How does an antibody grip a small helical protein whose surface mixes acids and lysines with scattered hydrophobic side chains? Covering a charge costs it water, so the binder has to offer a partner in return while still fitting the helices and the loop between them. That is the problem posed by antirepressor AbbA, from Bacillaceae.

Target sequence: MEKTKNDLLLSETEKDLLLEVLISQNYVKELVSCEITDIECGVKKTEEARIKKLNDLFDRIVDAGL

Starting antibody Fv: VH: QVQLVQSGAEVKKPGASVKVSCKASGYIITYYITNWMRQAPGQGLEWMGWIHKSLGKITYADKFQGRVTFTLDTSISTAYMELSRLRSDDTAVYYCARIDYKEGAFAYWGQGTLVTVSS VL: DVVMTQSPLSLPVTLGQPASISCRSSQSLLYSDGVNLLHWYLQKPGQSPQLLIYLASNRASGVPDRFSGSGSGTDFTLKISRVEAEDVGVYYCMQNIQEPVTFGQGTKLEIK

Structure prediction before any mutation:
Amino acid sequence: MEKTKNDLLLSETEKDLLLEVLISQNYVKELVSCEITDIECGVKKTEEARIKKLNDLFDRIVDAGL
Amino acid sequence: QVQLVQSGAEVKKPGASVKVSCKASGYIITYYITNWMRQAPGQGLEWMGWIHKSLGKITYADKFQGRVTFTLDTSISTAYMELSRLRSDDTAVYYCARIDYKEGAFAYWGQGTLVTVSS
Amino acid sequence: DVVMTQSPLSLPVTLGQPASISCRSSQSLLYSDGVNLLHWYLQKPGQSPQLLIYLASNRASGVPDRFSGSGSGTDFTLKISRVEAEDVGVYYCMQNIQEPVTFGQGTKLEIK
């Protein structure tokens, strides 16, 4: 069996529920932070535009108290 | 153009501390990991850890835990490495370096700072 | 810790001849996305290390095409097709798949 990434399709309602759960568990800040550090340590490659968006998102998460 | 410029050579006695500076230009230092390495005379490279100021994250290699401190002054775009309780085997060239996230490797290095620890 | 072992540690080469440096890791450097987190550096006399090859086989910007990298998993090779005087220095392999980041012992290339 071939392993593929993310075959799950989420409805808009399911996306909202997942986000709500991640916020309520206080995971969003740490997950975004880990993605940034994986990139900056060289574990993950990305385009410059994506790392900029991640940094902006992290700043917004912190500003929102999440 | 990314550039890392380090402070000058230092001579220290055993038991003292040293603080090496690394001034970054061409990028916003707070949003990147600054790594620190050292190289004893005639020896290979040894990773000491890193700091990411914006994320509030710091990692020290186990060998240096308790003796090394990384700080960053954003107003002058400068990272610092302070090593305390110096011994003669801390004599080395100390480097700051940064990953390039497309290459995933240390693409940018400071020129090195020689720290000599002698009685 | 991931141990990086280079061979040879000393490499005298005649100008214009090929050179080959081996690097072996104590653990696989193949990340889950199929990319090897193995890099090669050259430290010329009196200089900071400079990146030569990233992710096992990609030449860094400005690196001549006489340099090539190959290998996967635990065995990697750096080749220089024709050694020039400017290639003198110490070559290091490095892994950053896990902390601590570790380097090979270095291979000193000299012109004989």

Numbering runs sequentially along each chain, without an antibody scheme. Binder residues are marked heavy or light, and "the reference" is the best design so far. All structures and outcomes here are computed from models of the interface, and nothing is measured.

Under heavy p.Ile33His + heavy p.Trp50Val, predicted binding is far worse than for the starting reference. Heavy Ile33 in CDR-H1 normally rests against target Glu40, and heavy Trp50 in CDR-H2 against target Cys41. The variant has no reliable placement, so I can only infer that a polar ring and a much smaller side chain spoil this fit.

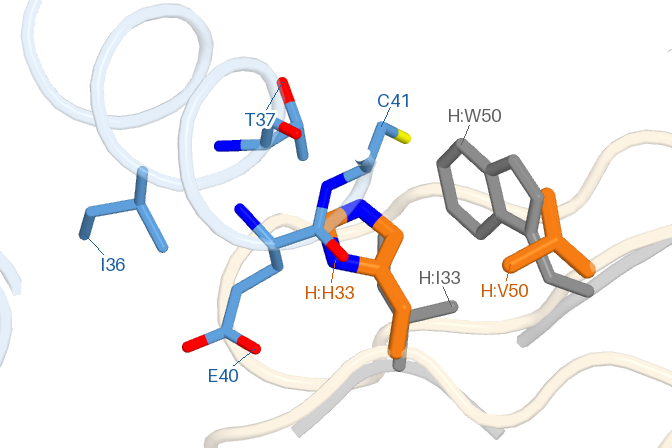
Heavy p.Ile33His + heavy p.Trp50Val overlaid on the reference pose near target Glu40 and Cys41, with old side chains gray, new ones orange and target residues blue. Only one of the repeated predictions is pictured each time, with dashes for its possible hydrogen bonds; a bond that most other predictions lack is treated as absent in the text.

Honestly, the heavy p.Tyr31Ser + heavy p.Tyr32Phe + heavy p.Tyr101Phe variant looks like a wash in the prediction. Heavy Ser31 gives up the tyrosine's packing with target Asn55 and hydrogen bond to target Asp59, while either ring at heavy 32 just grazes target Glu40. In CDR-H3, heavy Phe101 keeps target Ile39 and Ile51 but loses Glu48. The contacts don't explain why these losses cost so little, and the reference stays.

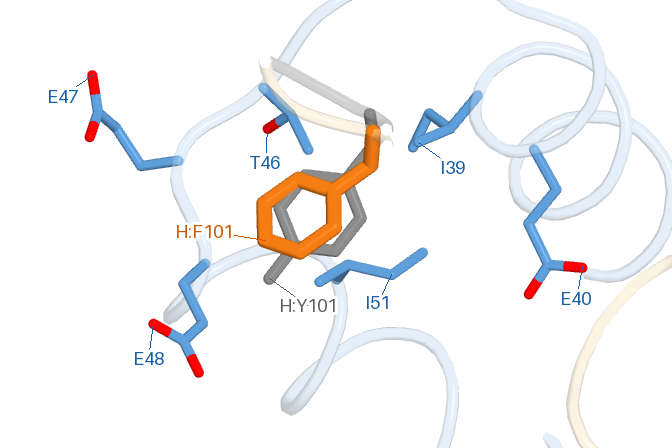
Heavy p.Tyr101Phe beside target Ile39, Glu48 and Ile51.

Let's talk about heavy p.Ile99Asp + light p.Asn96Leu. It hurts predicted binding badly. In the reference, heavy Ile99 in CDR-H3 lies against target Glu40 and Cys41, and light Asn96 in CDR-L3 hydrogen-bonds to that cysteine's backbone. The new contacts are uncertain, but aspartate would put acid beside acid, and a leucine side chain cannot hydrogen-bond.

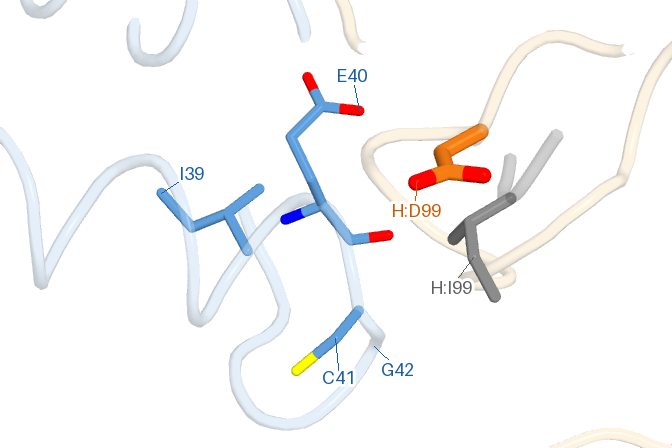
Heavy p.Ile99Asp near target Glu40 and Cys41.

If I had to sum up the prediction for light p.Leu37Gly + light p.Leu55Ile in a word, it'd be worse. Light Leu37 in CDR-L1 skims target Gly42 and Val43, and light Leu55 in CDR-L2 leans on target Lys45. Without a dependable model of the variant, my guess is that removing one side chain and rebranching the other loosens the fit around the target loop.

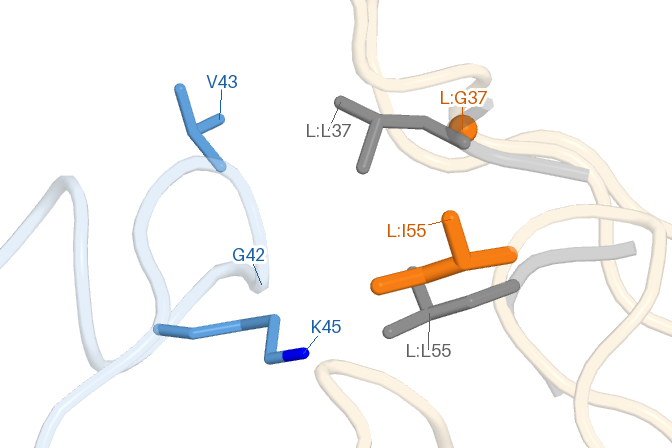
Light p.Leu37Gly + light p.Leu55Ile with target Gly42, Val43 and Lys45.

Next to the reference, the heavy p.Trp50Met + heavy p.Ile99Val + light p.Leu37Ile variant is predicted to bind worse. The original residues line target Glu40 through Val43, and where their replacements sit is unresolved. All three remain hydrophobic, which suggests that size and shape matter here as well as greasiness.

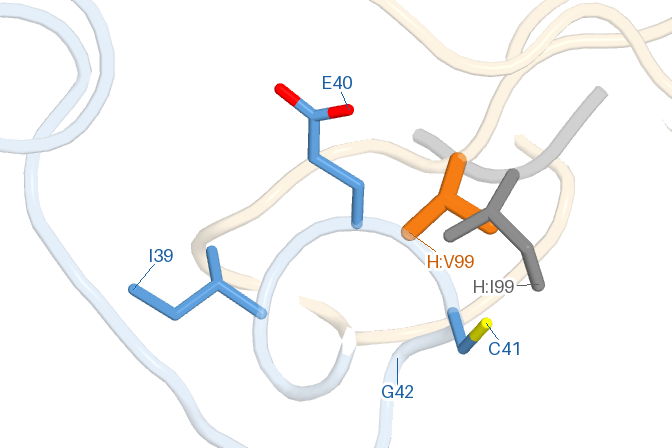
Heavy p.Ile99Val beside target Glu40, Cys41 and Gly42.

Under heavy p.Trp50Tyr + heavy p.Tyr101Trp + light p.Leu37Ala, modelled binding is far worse. The ring over target Cys41 shrinks, the ring against target Ile39, Glu48 and Ile51 grows, and the side chain near target Val43 shortens. Gaps and crowding are both plausible, but no trustworthy pose emerges to distinguish them.

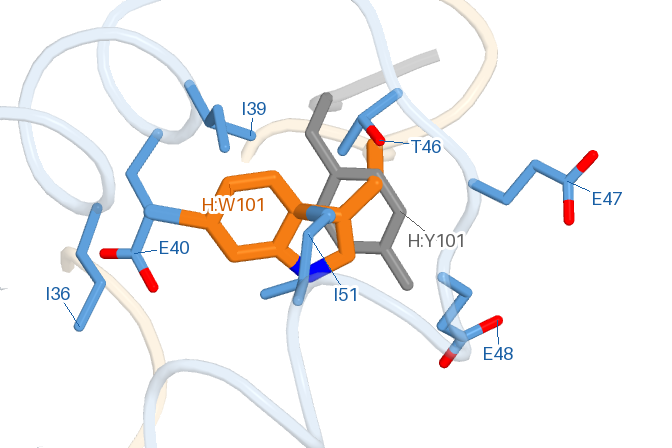
Heavy p.Tyr101Trp among target Ile39, Glu48 and Ile51.

Honestly, the heavy p.Gly104Thr + light p.Asn96His variant looks like a step backward in predicted binding. Heavy Gly104 in CDR-H3 brushes target Gly42, where a side chain may not fit. Histidine can hydrogen-bond, but perhaps not with the geometry light Asn96 offers the target Cys41 backbone. The variant's placement is too uncertain to tell.

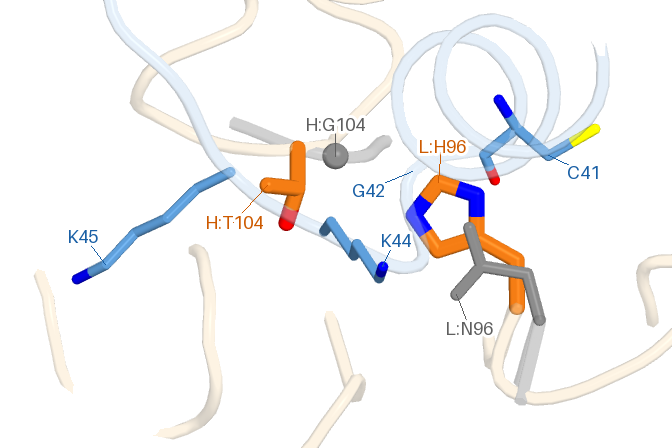
Heavy p.Gly104Thr + light p.Asn96His near target Cys41 and Gly42.

Let's take heavy p.Leu55Thr + light p.Asn96Met. It sharply weakens computed binding. Heavy Leu55 in CDR-H2 nestles among target Ser33, Ile36 and Phe58, a largely nonpolar patch that threonine probably covers less well. Methionine, meanwhile, lacks the amide that bonds to target Cys41. Neither new side chain can be located with confidence.

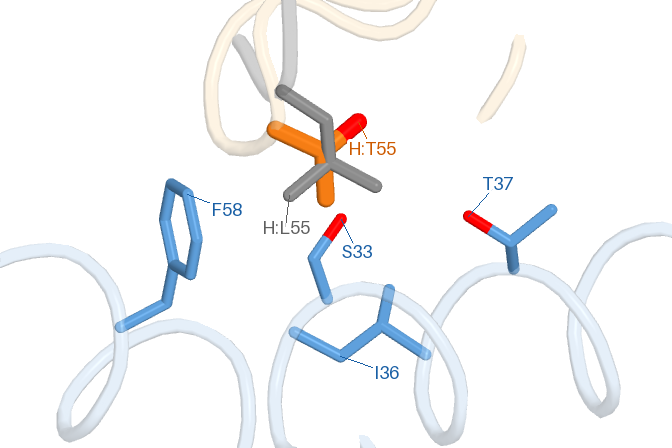
Heavy p.Leu55Thr with target Ser33, Ile36 and Phe58.

If I had to sum up heavy p.Trp50Ile + heavy p.Gly104Ala briefly, it'd be far worse, as predicted. The broad ring against target Cys41 goes, and a methyl group is added where glycine approaches target Gly42. Either could unsettle the fit, and the modelling finds no convincing arrangement.

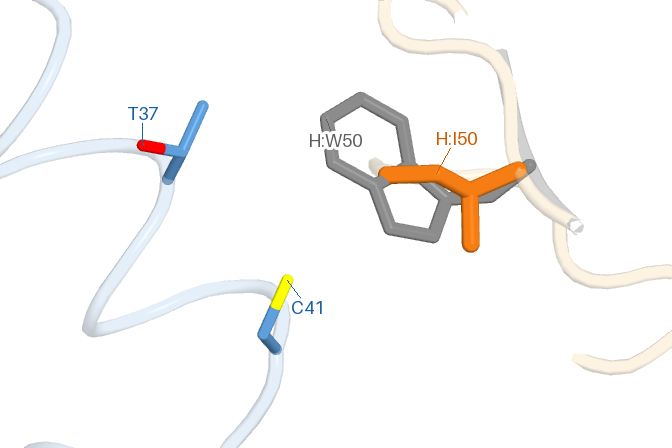
Heavy p.Trp50Ile overlaid on the reference pose by target Thr37 and Cys41.

Next to the reference, the heavy p.Ile99Arg + heavy p.Gly104Glu + light p.Leu37Phe variant is expected to bind far worse. Arginine might seem a natural partner for target Glu40, which heavy Ile99 touches. However, all three edits add bulk along target Glu40 through Val43, so I suspect crowding, though the new contacts are unknown.

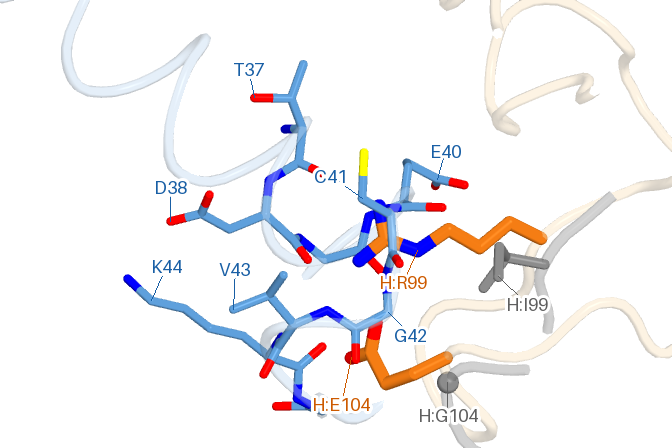
Heavy p.Ile99Arg + heavy p.Gly104Glu overlaid on the reference pose along target Thr37 through Lys45.

Under heavy p.Ile33Tyr + heavy p.Lys102Gly, predicted binding is worse. Tyrosine may be too large for the isoleucine's place against target Glu40. Heavy Lys102 only grazes target Lys45 and Thr46, but glycine removes its charge and could make CDR-H3 floppier. There is no firm pose to check either idea against.

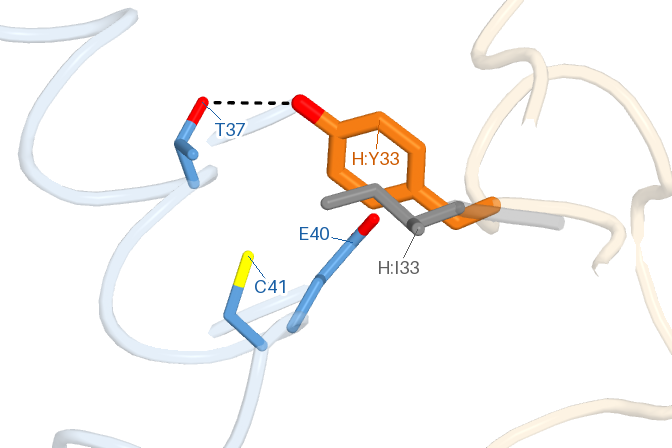
Heavy p.Ile33Tyr near target Thr37, Glu40 and Cys41.

Honestly, the heavy p.Ile99Glu + light p.Tyr31Phe variant looks like a big step backward in the calculation. Light Tyr31 in CDR-L1 sits against target Val43, which phenylalanine could in principle also do. Another acid beside target Glu40 is the likelier culprit, although the complex is too poorly defined to confirm it.

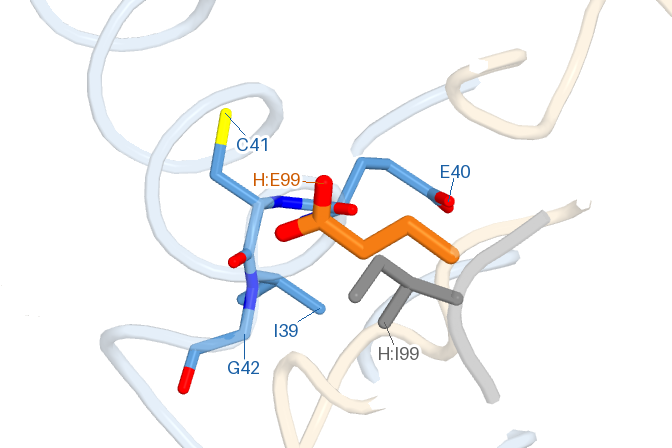
Heavy p.Ile99Glu overlaid on the reference pose near target Glu40 and Cys41.

Let's talk about heavy p.Ile99His + heavy p.Tyr101Phe. It greatly harms predicted binding and leaves no reliable pose. The same phenylalanine appears in the earlier neutral variant, so suspicion falls on histidine, a flat polar ring replacing the aliphatic contact with target Glu40 and Cys41.

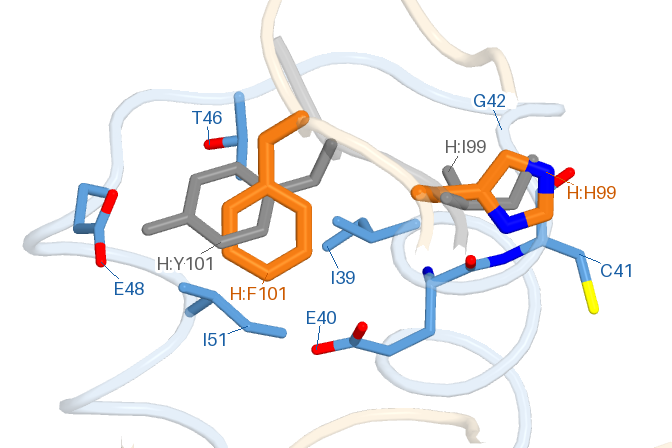
Heavy p.Ile99His + heavy p.Tyr101Phe with target Ile39, Glu40, Cys41 and Ile51.

If I had to sum up the prediction for heavy p.Ser54Asn + heavy p.Tyr101Ser, it'd be far better. In CDR-H2, heavy Ser54 hardly reaches target Phe58 and Asp59, whereas the longer asparagine hydrogen-bonds to target Asn55 and Asp59. Heavy Ser101 trades the ring's contacts for packing against target Thr46 and hydrogen bonds to its backbone, including one from its own backbone.

Nearby, heavy Tyr31 gains hydrogen bonds to target Asn55 and Asp56, and heavy Tyr32 now meets target Ile51. Removing the ring may let the loops settle closer, but neither edit is tested alone. Both carry forward into the new reference.

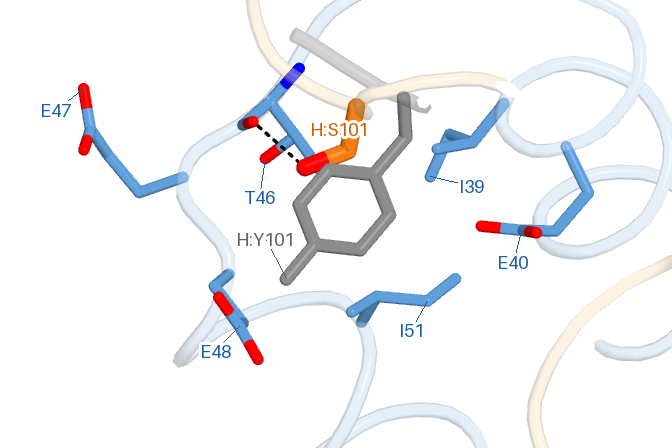
Heavy p.Tyr101Ser beside target Thr46, Glu48 and Ile51.

Next to that reference, the heavy p.Ile33Ala + light p.Val35Asp variant is predicted to bind better. Light Val35 in CDR-L1 scarcely meets target Lys45, while aspartate lies against it and forms a salt bridge. Heavy Ala33 keeps the packing and backbone hydrogen bond with target Glu40. Heavy His52 gains contact with that glutamate, but heavy Ile99 loses its packing on target Glu40 and Cys41. The new charge pair plausibly outweighs this loss, and both edits join the reference.

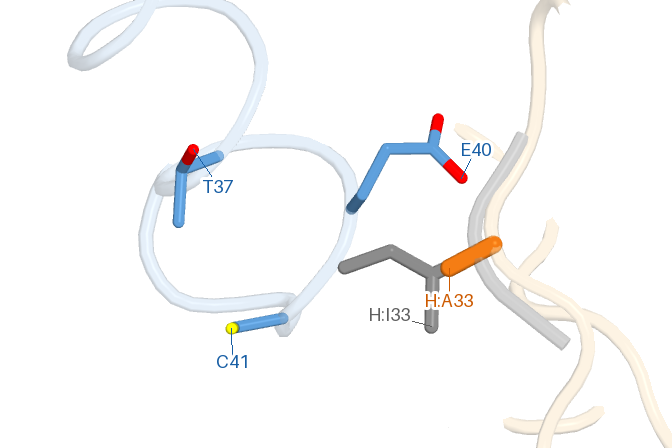
Heavy p.Ile33Ala near target Thr37, Glu40 and Cys41.

Under heavy p.Tyr32His + heavy p.Ala33Ile + light p.Leu55Asp, modelled binding is better. Heavy His32 keeps the tyrosine's hydrogen bond to target Glu48 and contact with target Ile51, and adds a hydrogen bond to target Glu40. Restored heavy Ile33 holds that glutamate as alanine does. Heavy Ile99 regains its packing, heavy Tyr31 bonds to target Asp59, and heavy His52 leaves target Glu40.

Light Asp55 replaces a nonpolar contact with a salt bridge to target Lys45. Light Asp33 loses its own bridge to that lysine and light Asp35 its packing, so the acids seem partly to compete. All three edits are kept, with no way to divide the credit.

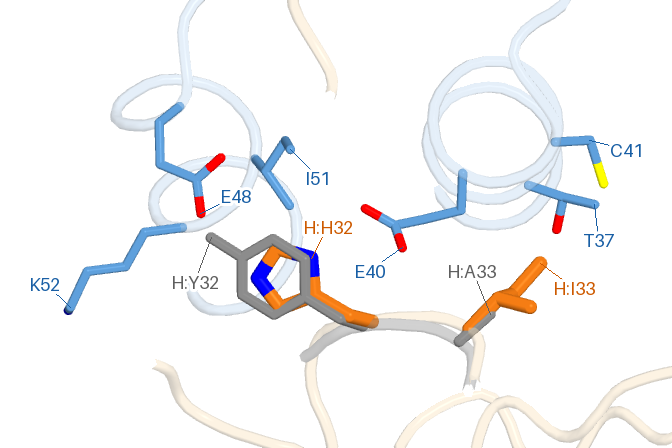
Heavy p.Tyr32His + heavy p.Ala33Ile with target Glu40, Glu48 and Ile51.

That makes the overall best heavy p.Tyr32His + heavy p.Ser54Asn + heavy p.Tyr101Ser + light p.Val35Asp + light p.Leu55Asp. Its interface is confidently modelled, and it is predicted to bind far better than the start.

Final sequence: VH: QVQLVQSGAEVKKPGASVKVSCKASGYIITYHITNWMRQAPGQGLEWMGWIHKNLGKITYADKFQGRVTFTLDTSISTAYMELSRLRSDDTAVYYCARIDSKEGAFAYWGQGTLVTVSS VL: DVVMTQSPLSLPVTLGQPASISCRSSQSLLYSDGDNLLHWYLQKPGQSPQLLIYDASNRASGVPDRFSGSGSGTDFTLKISRVEAEDVGVYYCMQNIQEPVTFGQGTKLEIK

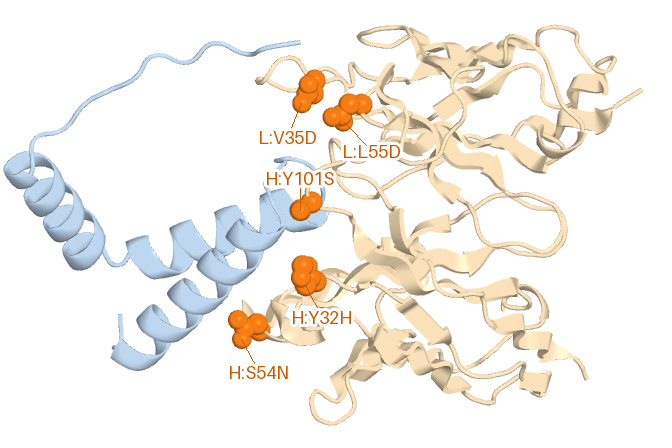
The final complex, with the target pale blue, the binder pale orange and side chains that differ from the start as orange spheres.

For this target, the predictions favor a closely fitted hydrophobic center with polar partners around it. Keep heavy Trp50 and Ile99 at target Cys41, the amide of light Asn96 on that cysteine's backbone, and heavy Leu55 at target Ile36 and Phe58. Heavy 33 suits isoleucine or alanine, while light Tyr31 and Leu37 cover target Val43.

Around that center, they favor hydrogen-bonding side chains: heavy His32 for target Glu40 and Glu48, heavy Tyr31 and Asn54 for target Asn55 and Asp59, and small heavy Ser101 for the target Thr46 backbone. Aspartates at light 35 and 55 match target Lys45, while heavy Arg98 and Lys102 pair with target Glu48 and Glu47, respectively. Bearing in mind that every edit comes in combination, the predictions argue against charged or polar residues at heavy 99, smaller ones at heavy 50, rings at heavy 33, any side chain at heavy 104, and replacing light Asn96 or Leu37.